# Interface substitutions in a nanobody designed against a Bacteroidota membrane protein

The target was a membrane protein from Bacteroidota, possibly a single domain of it.

Target sequence: MKTQDPIKTIMTAQVYTVQEDGDLHEVIHMFKKHKIRHVPVLKGKQLVGMISRTDINRLSFGALFENQQGTDETVLEMLSINEVMTSKIKVAQATQSIHEVAHIFTTEKFHTLPVVEDGNLVGIVSTTDVILYFLGKP

Starting nanobody, numbered sequentially along the chain: QVQLVETGGGLVQPGGSLRLSCTASGFTFSESLMTWYRQAPGKQRELVAVILGDGSYRNYTDSVRGRFTISRDNTKNMVYLQMNSLKPEDTAVYYCNVFSNSSWGQGTQVTVSS

Predicted complex (target, then binder):
């Protein structure tokens, strides 16, 4: 057990992302298809935000993911990812320890952090990743 | 239960202005995406405008851009549509709604005629 190990040793390095000028349909599709709840948002290669399933769900008072009947998808076409995303995001540095990142999760309301190295997105880490690590799981 | 009440419609000459109001209840208004739609006789209901819960972002269908302004007052649970430079083709029943809700209010009639 090495809680001083860098967070990059437990992060998901294959990260699903979207571009800020992309379509919210793409984000919703990713949430359903990959069973994820957060997607980093890029401008080119630059991390500019995060968008969560909770962010989308609030727009529709919870109906969007439970029942799609009667949902007017043209509304989604009028919205852009950069207008819905959280642009003031906290990141983890790839070299931060698992302990440091676990502490962040205990003091904040979010459950997922993008991981950066030299200013570039290199992964994503969740509370689940940290929990599985503490349980001795790969 | 979502409740939506539209008011402020009327008869107006081309080039005139109207302000529509919508009172909303039965959901967390301040976080919800609100919309305006319109339905002209014999046509499908069409989206006119959207506004995010905090008012930080608005968008419009091309035919009304620059003439209509959507706004909201979260302290009163109200959404508004200011309609300027009205044209005969803006004649319709106007409806507000919260995104993903499939039930509609009675709407408010806007008639633009010389």
């Amino acid at each position: 057990m090495k809680t001083q190990d860098p967070i990059k040793t437990i992060m998901t390095a294959q990260v699903y992302t979207v571009q800020e000028d992309g379509d919210l349909h793409e984000v919703i599709h990713m949430f359903k298809k990959h069973k994820i709840r957060h997607v980093p948002v890029l401008k080119g290669k630059q991390l500019v935000g995060m968008i969560s399933r909770t962010d989308i769900n609030r727009l529709s008072f919870g109906a969007l993911f439970e029942n799609q009947q009667g949902t007017d998808e043209t509304v989604l076409e009028m919205l852009s990812i950069n207008e819905v995303m959280t642009s003031k995001i906290k990141v983890a540095q790839a070299t931060q320890s698992i302990h440091e990142v676990a502490h962040i999760f205990t003091t904040e309301k979010f459950h997922t952090l993008p991981v950066v190295e030299d200013g570039n997105l290199v992964g994503i880490v969740s509370t689940t990743d940290v929990i599985l690590y503490f349980l001795g799981k790969p | 239960q979502v409740q939506l009440v539209e008011t402020g419609g009327g008869l107006v000459q081309p080039g005139g202005s109207l302000r529509l109001s919508c009172t909303a209840s039965g959901f967390t208004f301040s976080e919800s995406l609100m919309t305006w739609y319109r339905q002209a006789p014999g046509k499908q209901r069409e989206l006119v405008a959207v506004i995010l819960g905090d008012g930080s972002y608005r968008n419009y269908t091309d035919s009304v851009r620059g003439r209509f302004t959507i706004s909201r007052d979260n302290t009163k649970n109200m959404v508004y549509l200011q309609m300027n430079s009205l044209k005969p083709e803006d004649t319709a029943v106007y409806y507000c709604n919260v995104f993903s809700n499939s039930s509609w209010g009675q709407g408010t009639q806007v008639t633009v005629s010389s």

All structures and outcomes described here were computed predictions, not laboratory measurements.

## The CDR1 and CDR2 contacts

Trial 1 introduced S32L in the binder's CDR1, where serine only grazed target R58, L59 and F61. The substitution was predicted to be neutral, and the starting design remained the baseline, the best design so far. Leucine rested against target S60 and F61, but the added contact brought no evident advantage.

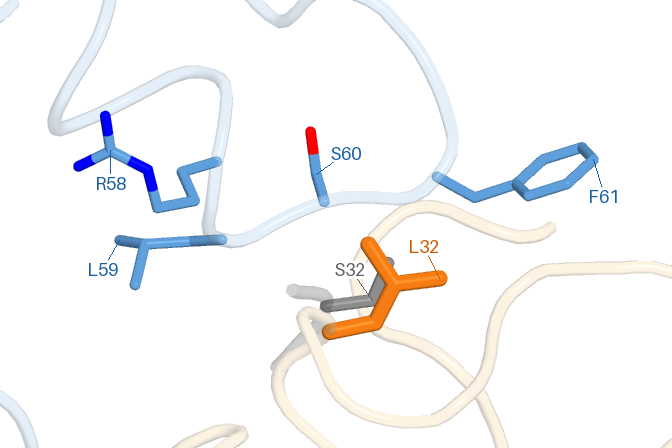
S32L beside target R58, L59, S60 and F61, with the old side chain gray, the new one orange and target residues blue. In every panel, a dashed line is a polar contact in that particular model; some don't hold up in repeat predictions, and the text doesn't count them.

Trial 2 combined Y57K and N59V in CDR2. Both original residues hydrogen-bonded to the backbone of target M78, and the tyrosine also lay against target L79 and E83. Predicted binding was greatly reduced, and the pair was discarded. No reliable pose emerged. Valine has no side-chain hydrogen-bond donor and lysine lacks a rigid ring, so either change could have loosened the hold on this segment.

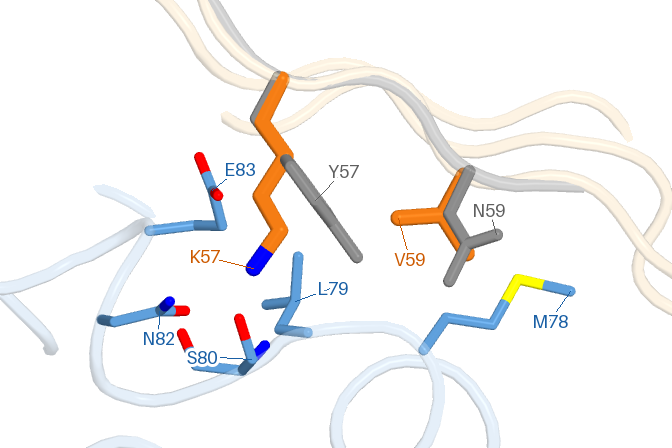
Y57K and N59V, overlaid on the earlier pose, near target M78, L79, S80 and E83.

## The target loop around F61 and its flanks

Trial 3 paired L33V in CDR1 with S100N in CDR3. Binder L33 contacted target L59 and L79 and shared a backbone hydrogen bond with the former, while binder S100 touched target S60. The pair was predicted to be beneficial and became the baseline. Valine preserved the leucine's contacts, whereas asparagine reached target L64 and hydrogen-bonded to target T71. Binder F99 lost contact with target L59 but gained a backbone hydrogen bond with target F61, and binder T35 and Y57 met target V75 and S80, respectively. Better anchoring of CDR3 was a plausible cause, although this trial did not separate the substitutions.

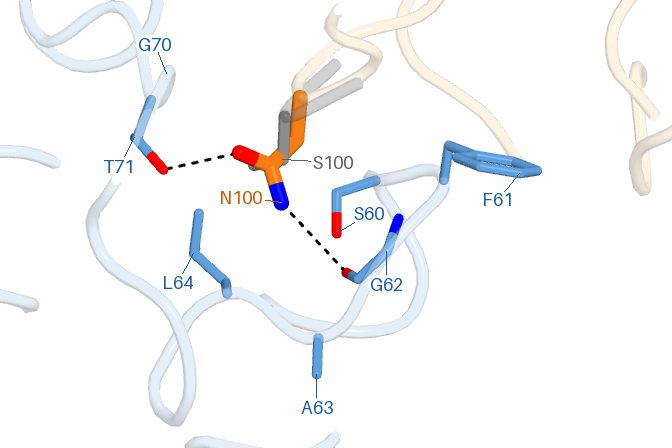
S100N among target residues S60 to L64, G70 and T71.

In trial 4, N100F replaced the asparagine that engaged target L64 and T71. The variant was a far poorer predicted binder and was dropped. Phenylalanine merely skimmed target A63 and Q69 to T71. Although some contacts formed elsewhere, binder V2 and F27 lost target F61, and binder V33 lost its backbone bond to target L59. A bulky ring unable to hydrogen-bond probably fitted this loop badly and shifted the wider interface.

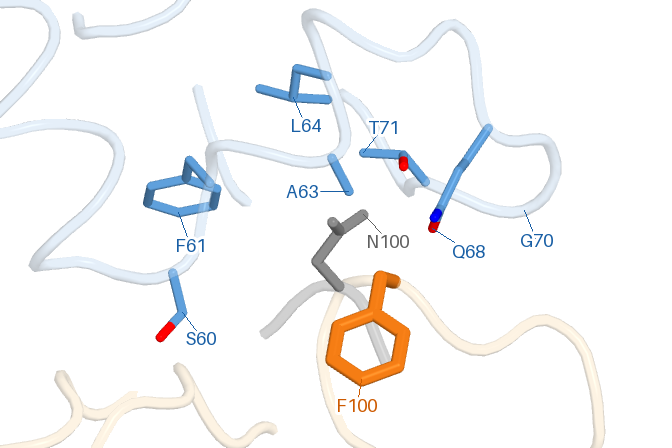
N100F with target S60, F61, A63, L64, G70 and T71.

Trial 5 made V33R, V98F and N100Y together. Binder V33 had contacted target L59 and L79, binder V98 target F61, and binder N100 target L64 and T71. The calculation strongly disfavored the combination, so the baseline stood. The variant could not be placed with confidence. All three side chains grew, and one brought charge to a site between leucines, suggesting crowding or charge burial without singling out a substitution.

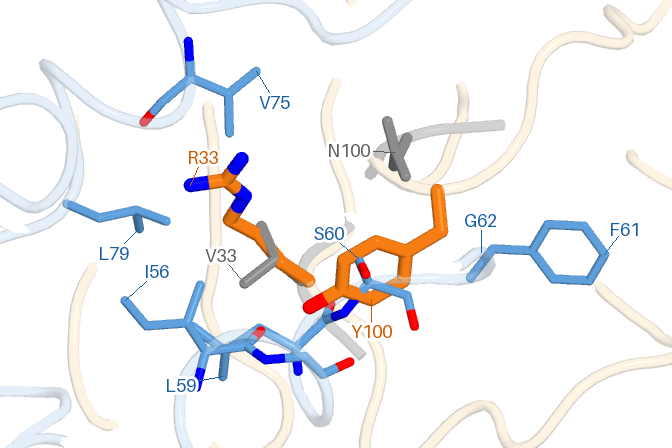
N100Y and V33R, overlaid on the earlier pose, near target L59, S60, F61, V75 and L79.

Trial 6 tested L52H and N59F in CDR2, where leucine touched target E83 and asparagine hydrogen-bonded to the backbone of target M78. The pair was predicted to destabilize the complex severely and was rejected. There was no dependable pose to inspect. As in trial 2, binder position 59 had lost its side-chain donor, a possible shared cause, though a second substitution was present each time.

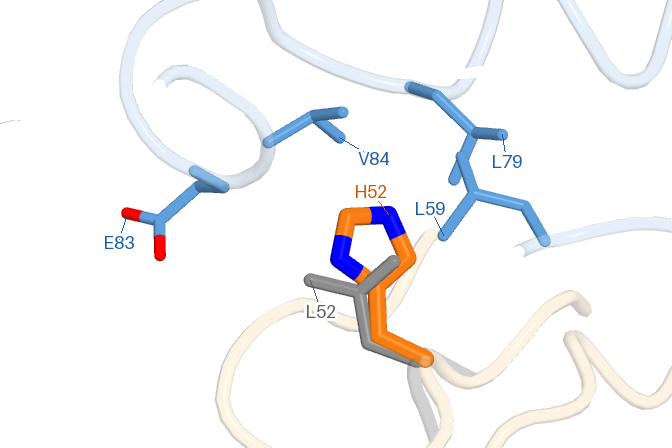
L52H, overlaid on the earlier pose, near target L59, L79, E83 and V84.

Trial 7 combined L52M with the reversions V33L and N100S. In the baseline, binder L52 met target E83, binder V33 target L59 and L79, and binder N100 target L64 and T71. Predicted binding was reduced, and none was kept. Methionine contacted target L59 instead, leucine retained the valine's partners, and serine made only glancing contacts. The backbone bond between binder F99 and target F61 disappeared. Undoing trial 3 probably explained the decline, leaving the effect of methionine unresolved.

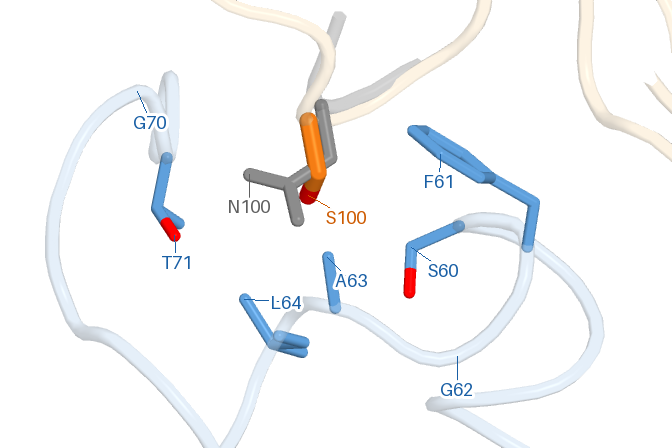
N100S beside target S60 to L64, G70 and T71.

Trial 8 introduced G53P at a CDR2 glycine with no persistent target contact. Predicted binding was essentially unchanged, and glycine stayed in the baseline. Proline reached target L59, but this nonpolar contact was apparently too minor to matter alone.

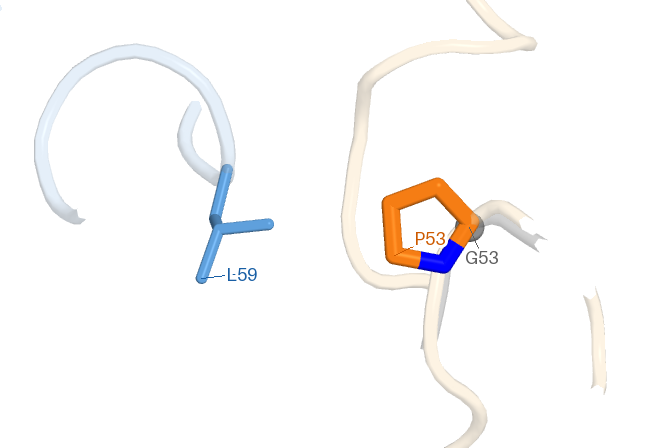
G53P next to target L59.

Trial 9 applied S32L to the current baseline, in which binder S32 lightly brushed target R58, L59 and S60. The variant was a better predicted binder and was carried forward. Leucine again lay against target S60 and F61, and binder N100 gained a hydrogen bond to target S60. Since the same substitution had been neutral in trial 1, its value appeared to depend on binder V33, N100 or both. Leucine may have steadied the target loop where the asparagine could engage it.

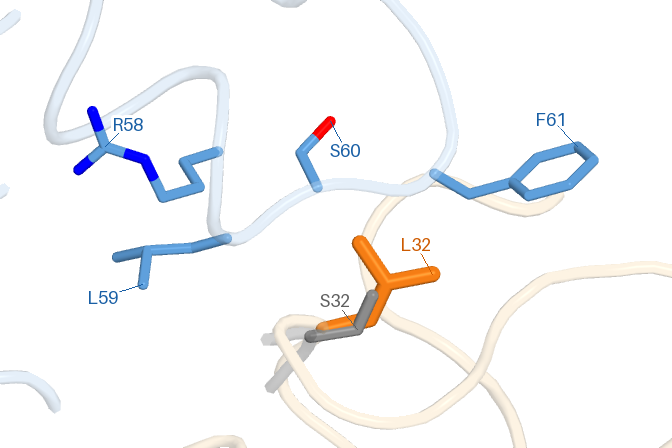
S32L with target R58, L59, S60 and F61.

## The rim and the segment around target M78

Trial 10 placed T28P in CDR1, at a threonine that made no lasting contact with the target. It was predicted to be neutral and was not adopted. Proline likewise stayed clear of the target, consistent with a tolerant peripheral site. Binder L32 gained contact with target L59, while binder N100 lost hydrogen bonds to target S60 and the G62 backbone, with no apparent net cost.

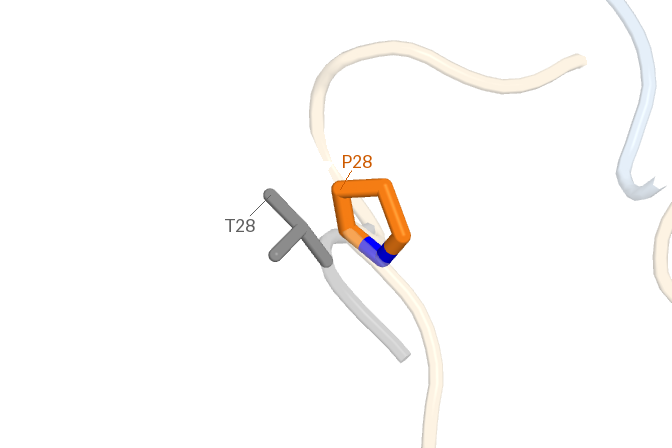
T28P, with no target residue near enough to be drawn.

In trial 11, Y57H replaced the CDR2 tyrosine that bonded to the backbone of target M78 and contacted target L79, S80 and E83. The calculation showed no clear preference, so tyrosine was retained. Histidine kept all these interactions except the one with S80, and binder V50 picked up target V75. A smaller aromatic ring able to donate a hydrogen bond thus seemed sufficient here.

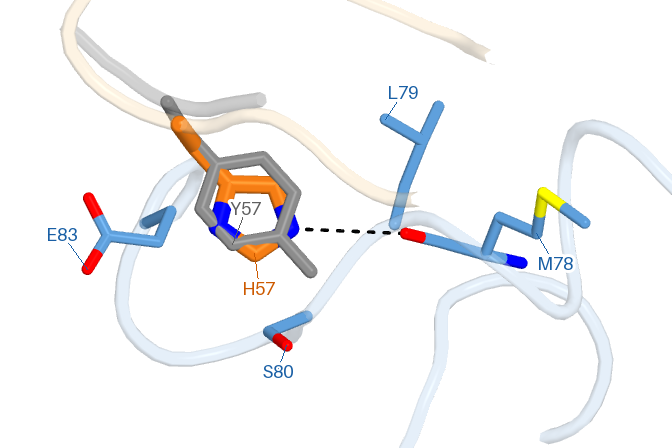
Y57H beside target M78, L79, S80 and E83.

## CDR3 and the neighboring binder loops

Trial 12 made N100S alone. The binder's asparagine had hydrogen-bonded to target S60, T71 and the G62 backbone while touching target L64. The substitution was predicted to be strongly deleterious, and asparagine stayed. Serine scarcely reached target S60, A63 and G70. Binder L32 also lost target S60, and binder F99 lost its backbone bond to target F61. This isolated the importance of N100 in this background: serine, though polar, was probably too short to replace an amide that both donates and accepts hydrogen bonds.

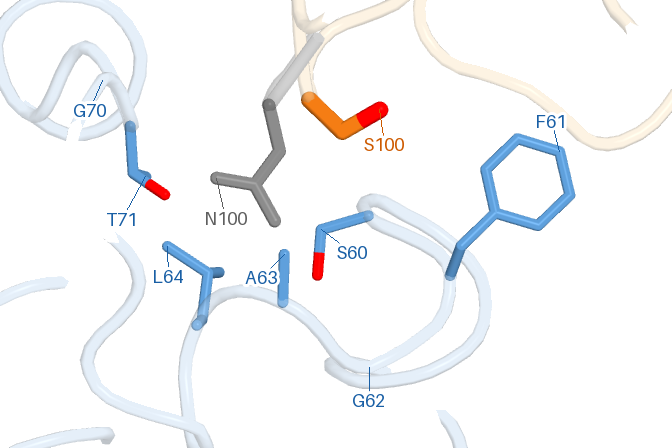
N100S among target S60 to L64, G70 and T71.

Trial 13 combined T28P, G53P and S102D, one in each CDR, at positions lacking steady target contacts. Predicted binding remained about the same, as did the baseline's standing. Of the new residues, only P53 engaged the target, at L59, which binder L32 also reached. Binder N100 exchanged its bonds to target S60 and G62 for one to the target F61 backbone, and binder F99 lost target T71. These gains and losses may have canceled out.

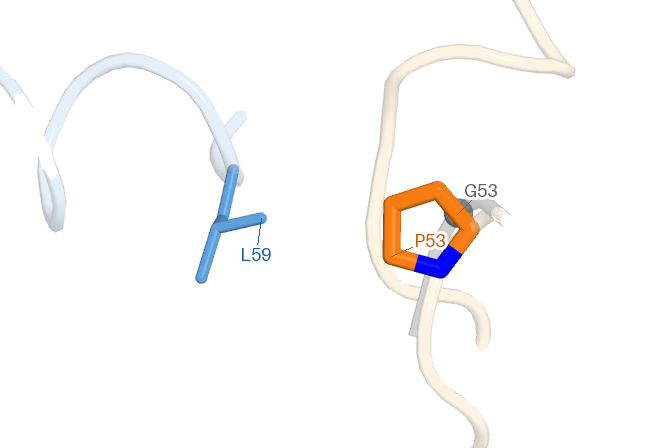
G53P alongside target L59.

Trial 14 joined G53P and S102D with R58T in the binder's CDR2. None of the three original residues consistently touched the target. The set was predicted to stabilize the complex and became the baseline. Binder P53 and L32 contacted target L59, binder D102 met target Q69, and binder N100 bonded to the backbone of target F61 in place of G62. Binder T58 made no steady contact. The variant differed from that of trial 13 only at positions 28 and 58, both out of contact, so the contacts did not fully explain the gain, and no single substitution could be credited.

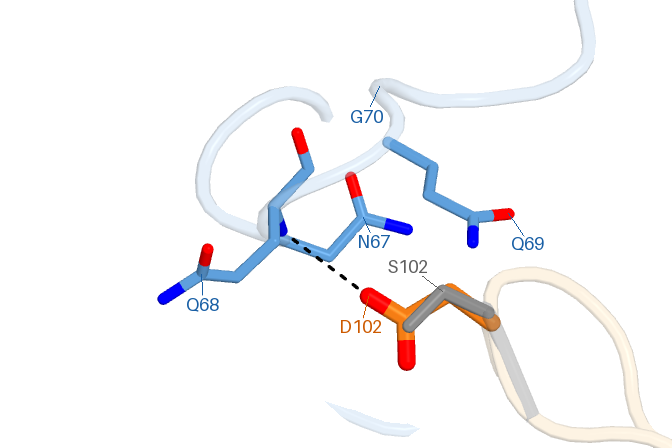
S102D near target N67, Q68, Q69 and G70.

Trial 15 introduced L32G and N100Q. Binder L32 had covered target L59, S60 and F61, while binder N100 formed hydrogen bonds with target F61, A63, N67 and T71. The result was a much poorer predicted binder, which was set aside. Glycine made only marginal contact with target F61, and glutamine touched target S60, A63 and T71 without reproducing the hydrogen bonds. Binder V33 and F99 both lost their backbone bonds to the target. Removal of nonpolar surface, an amide displaced by one extra methylene, or both could have been responsible.

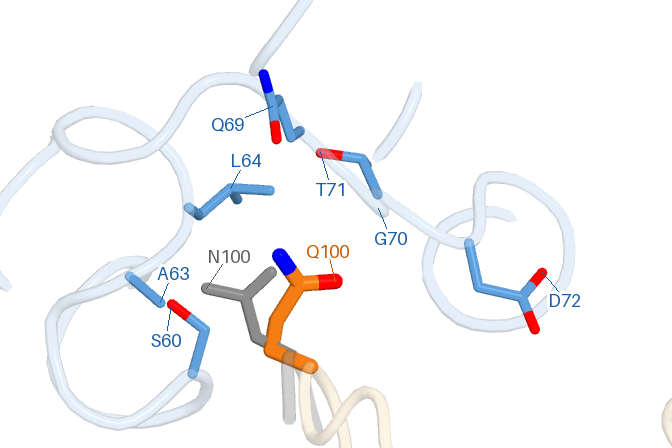
N100Q with target S60, A63, L64 and Q69 to D72.

Trial 16 comprised L52F, Y57F and N101D. Binder L52 had touched target E83, binder Y57 had bonded to target M78 and contacted L79, S80 and E83, and binder N101 had rested on target F61. The set was heavily disfavored by the calculation and was not retained. With no trustworthy pose, the cause remained uncertain. Candidates included extra bulk at position 52, loss of the tyrosine hydroxyl, and a new charge beside the target's phenyl ring.

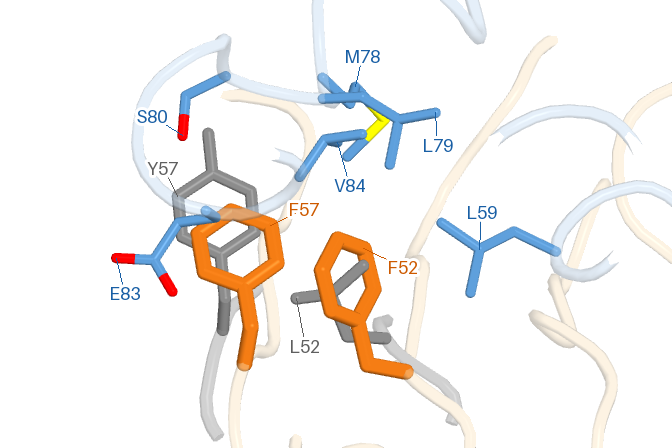
Y57F and L52F, overlaid on the earlier pose, near target L59, M78, L79 and E83.

Trial 17 made F27I, Y57K and N101V. Binder F27 and N101 had both contacted target F61, and binder Y57 had lain along target M78 to S80 and E83. Predicted binding was sharply reduced, leaving the baseline in place. No pose was confident enough to define new contacts. The substitutions removed two aromatic rings and probably disturbed the target F61 and M78 patches at once. Y57K had also featured in trial 2 but was never tested alone.

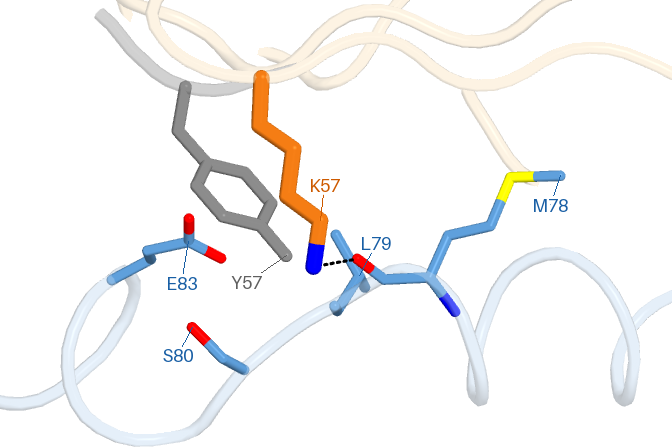
Y57K, overlaid on the earlier pose, near target M78, L79, S80 and E83.

## The interface as a whole

The best design came from trial 14 and carried S32L, L33V, G53P, R58T, S100N and S102D. It was a far better predicted binder than the starting nanobody, with a confidently modeled interface.

Final sequence: QVQLVETGGGLVQPGGSLRLSCTASGFTFSELVMTWYRQAPGKQRELVAVILPDGSYTNYTDSVRGRFTISRDNTKNMVYLQMNSLKPEDTAVYYCNVFNNDSWGQGTQVTVSS

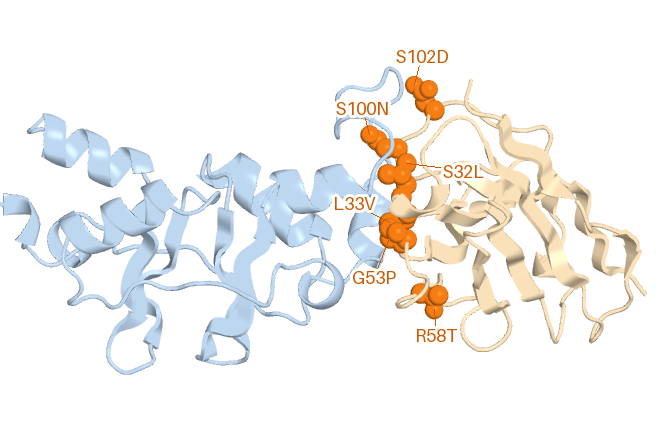
The final complex, with the target pale blue, the binder pale orange and side chains that differ from the start as orange spheres.

The predictions favored a binder that held the target loop around F61 through both hydrogen bonds and nonpolar contact. The clearest preference was for asparagine at binder position 100, where serine and phenylalanine were each strongly disfavored alone, and glutamine and tyrosine appeared only in disfavored combinations. Leucine at binder position 32 helped once V33 and N100 were present. Binder V2, F27, L32, V98 and N101 surrounded target F61, while binder V33 and F99 paired with the backbones of target L59 and F61, respectively.

At target M78, the predictions favored keeping hydrogen-bond donors: tyrosine or histidine at binder position 57 and, on evidence from combined substitutions only, asparagine at 59. Binder L47 and V50 supplied nonpolar contact there, and binder Y37 bonded to target D72, although these three were never varied. Proline was tolerated at binder positions 28 and 53, and P53, T58 and D102 were favored as a set. The calculations argued against replacing N100 and, less conclusively, against removing the donors to target M78, trimming the side chains around target F61, or adding bulk or charge beside the target's hydrophobic residues.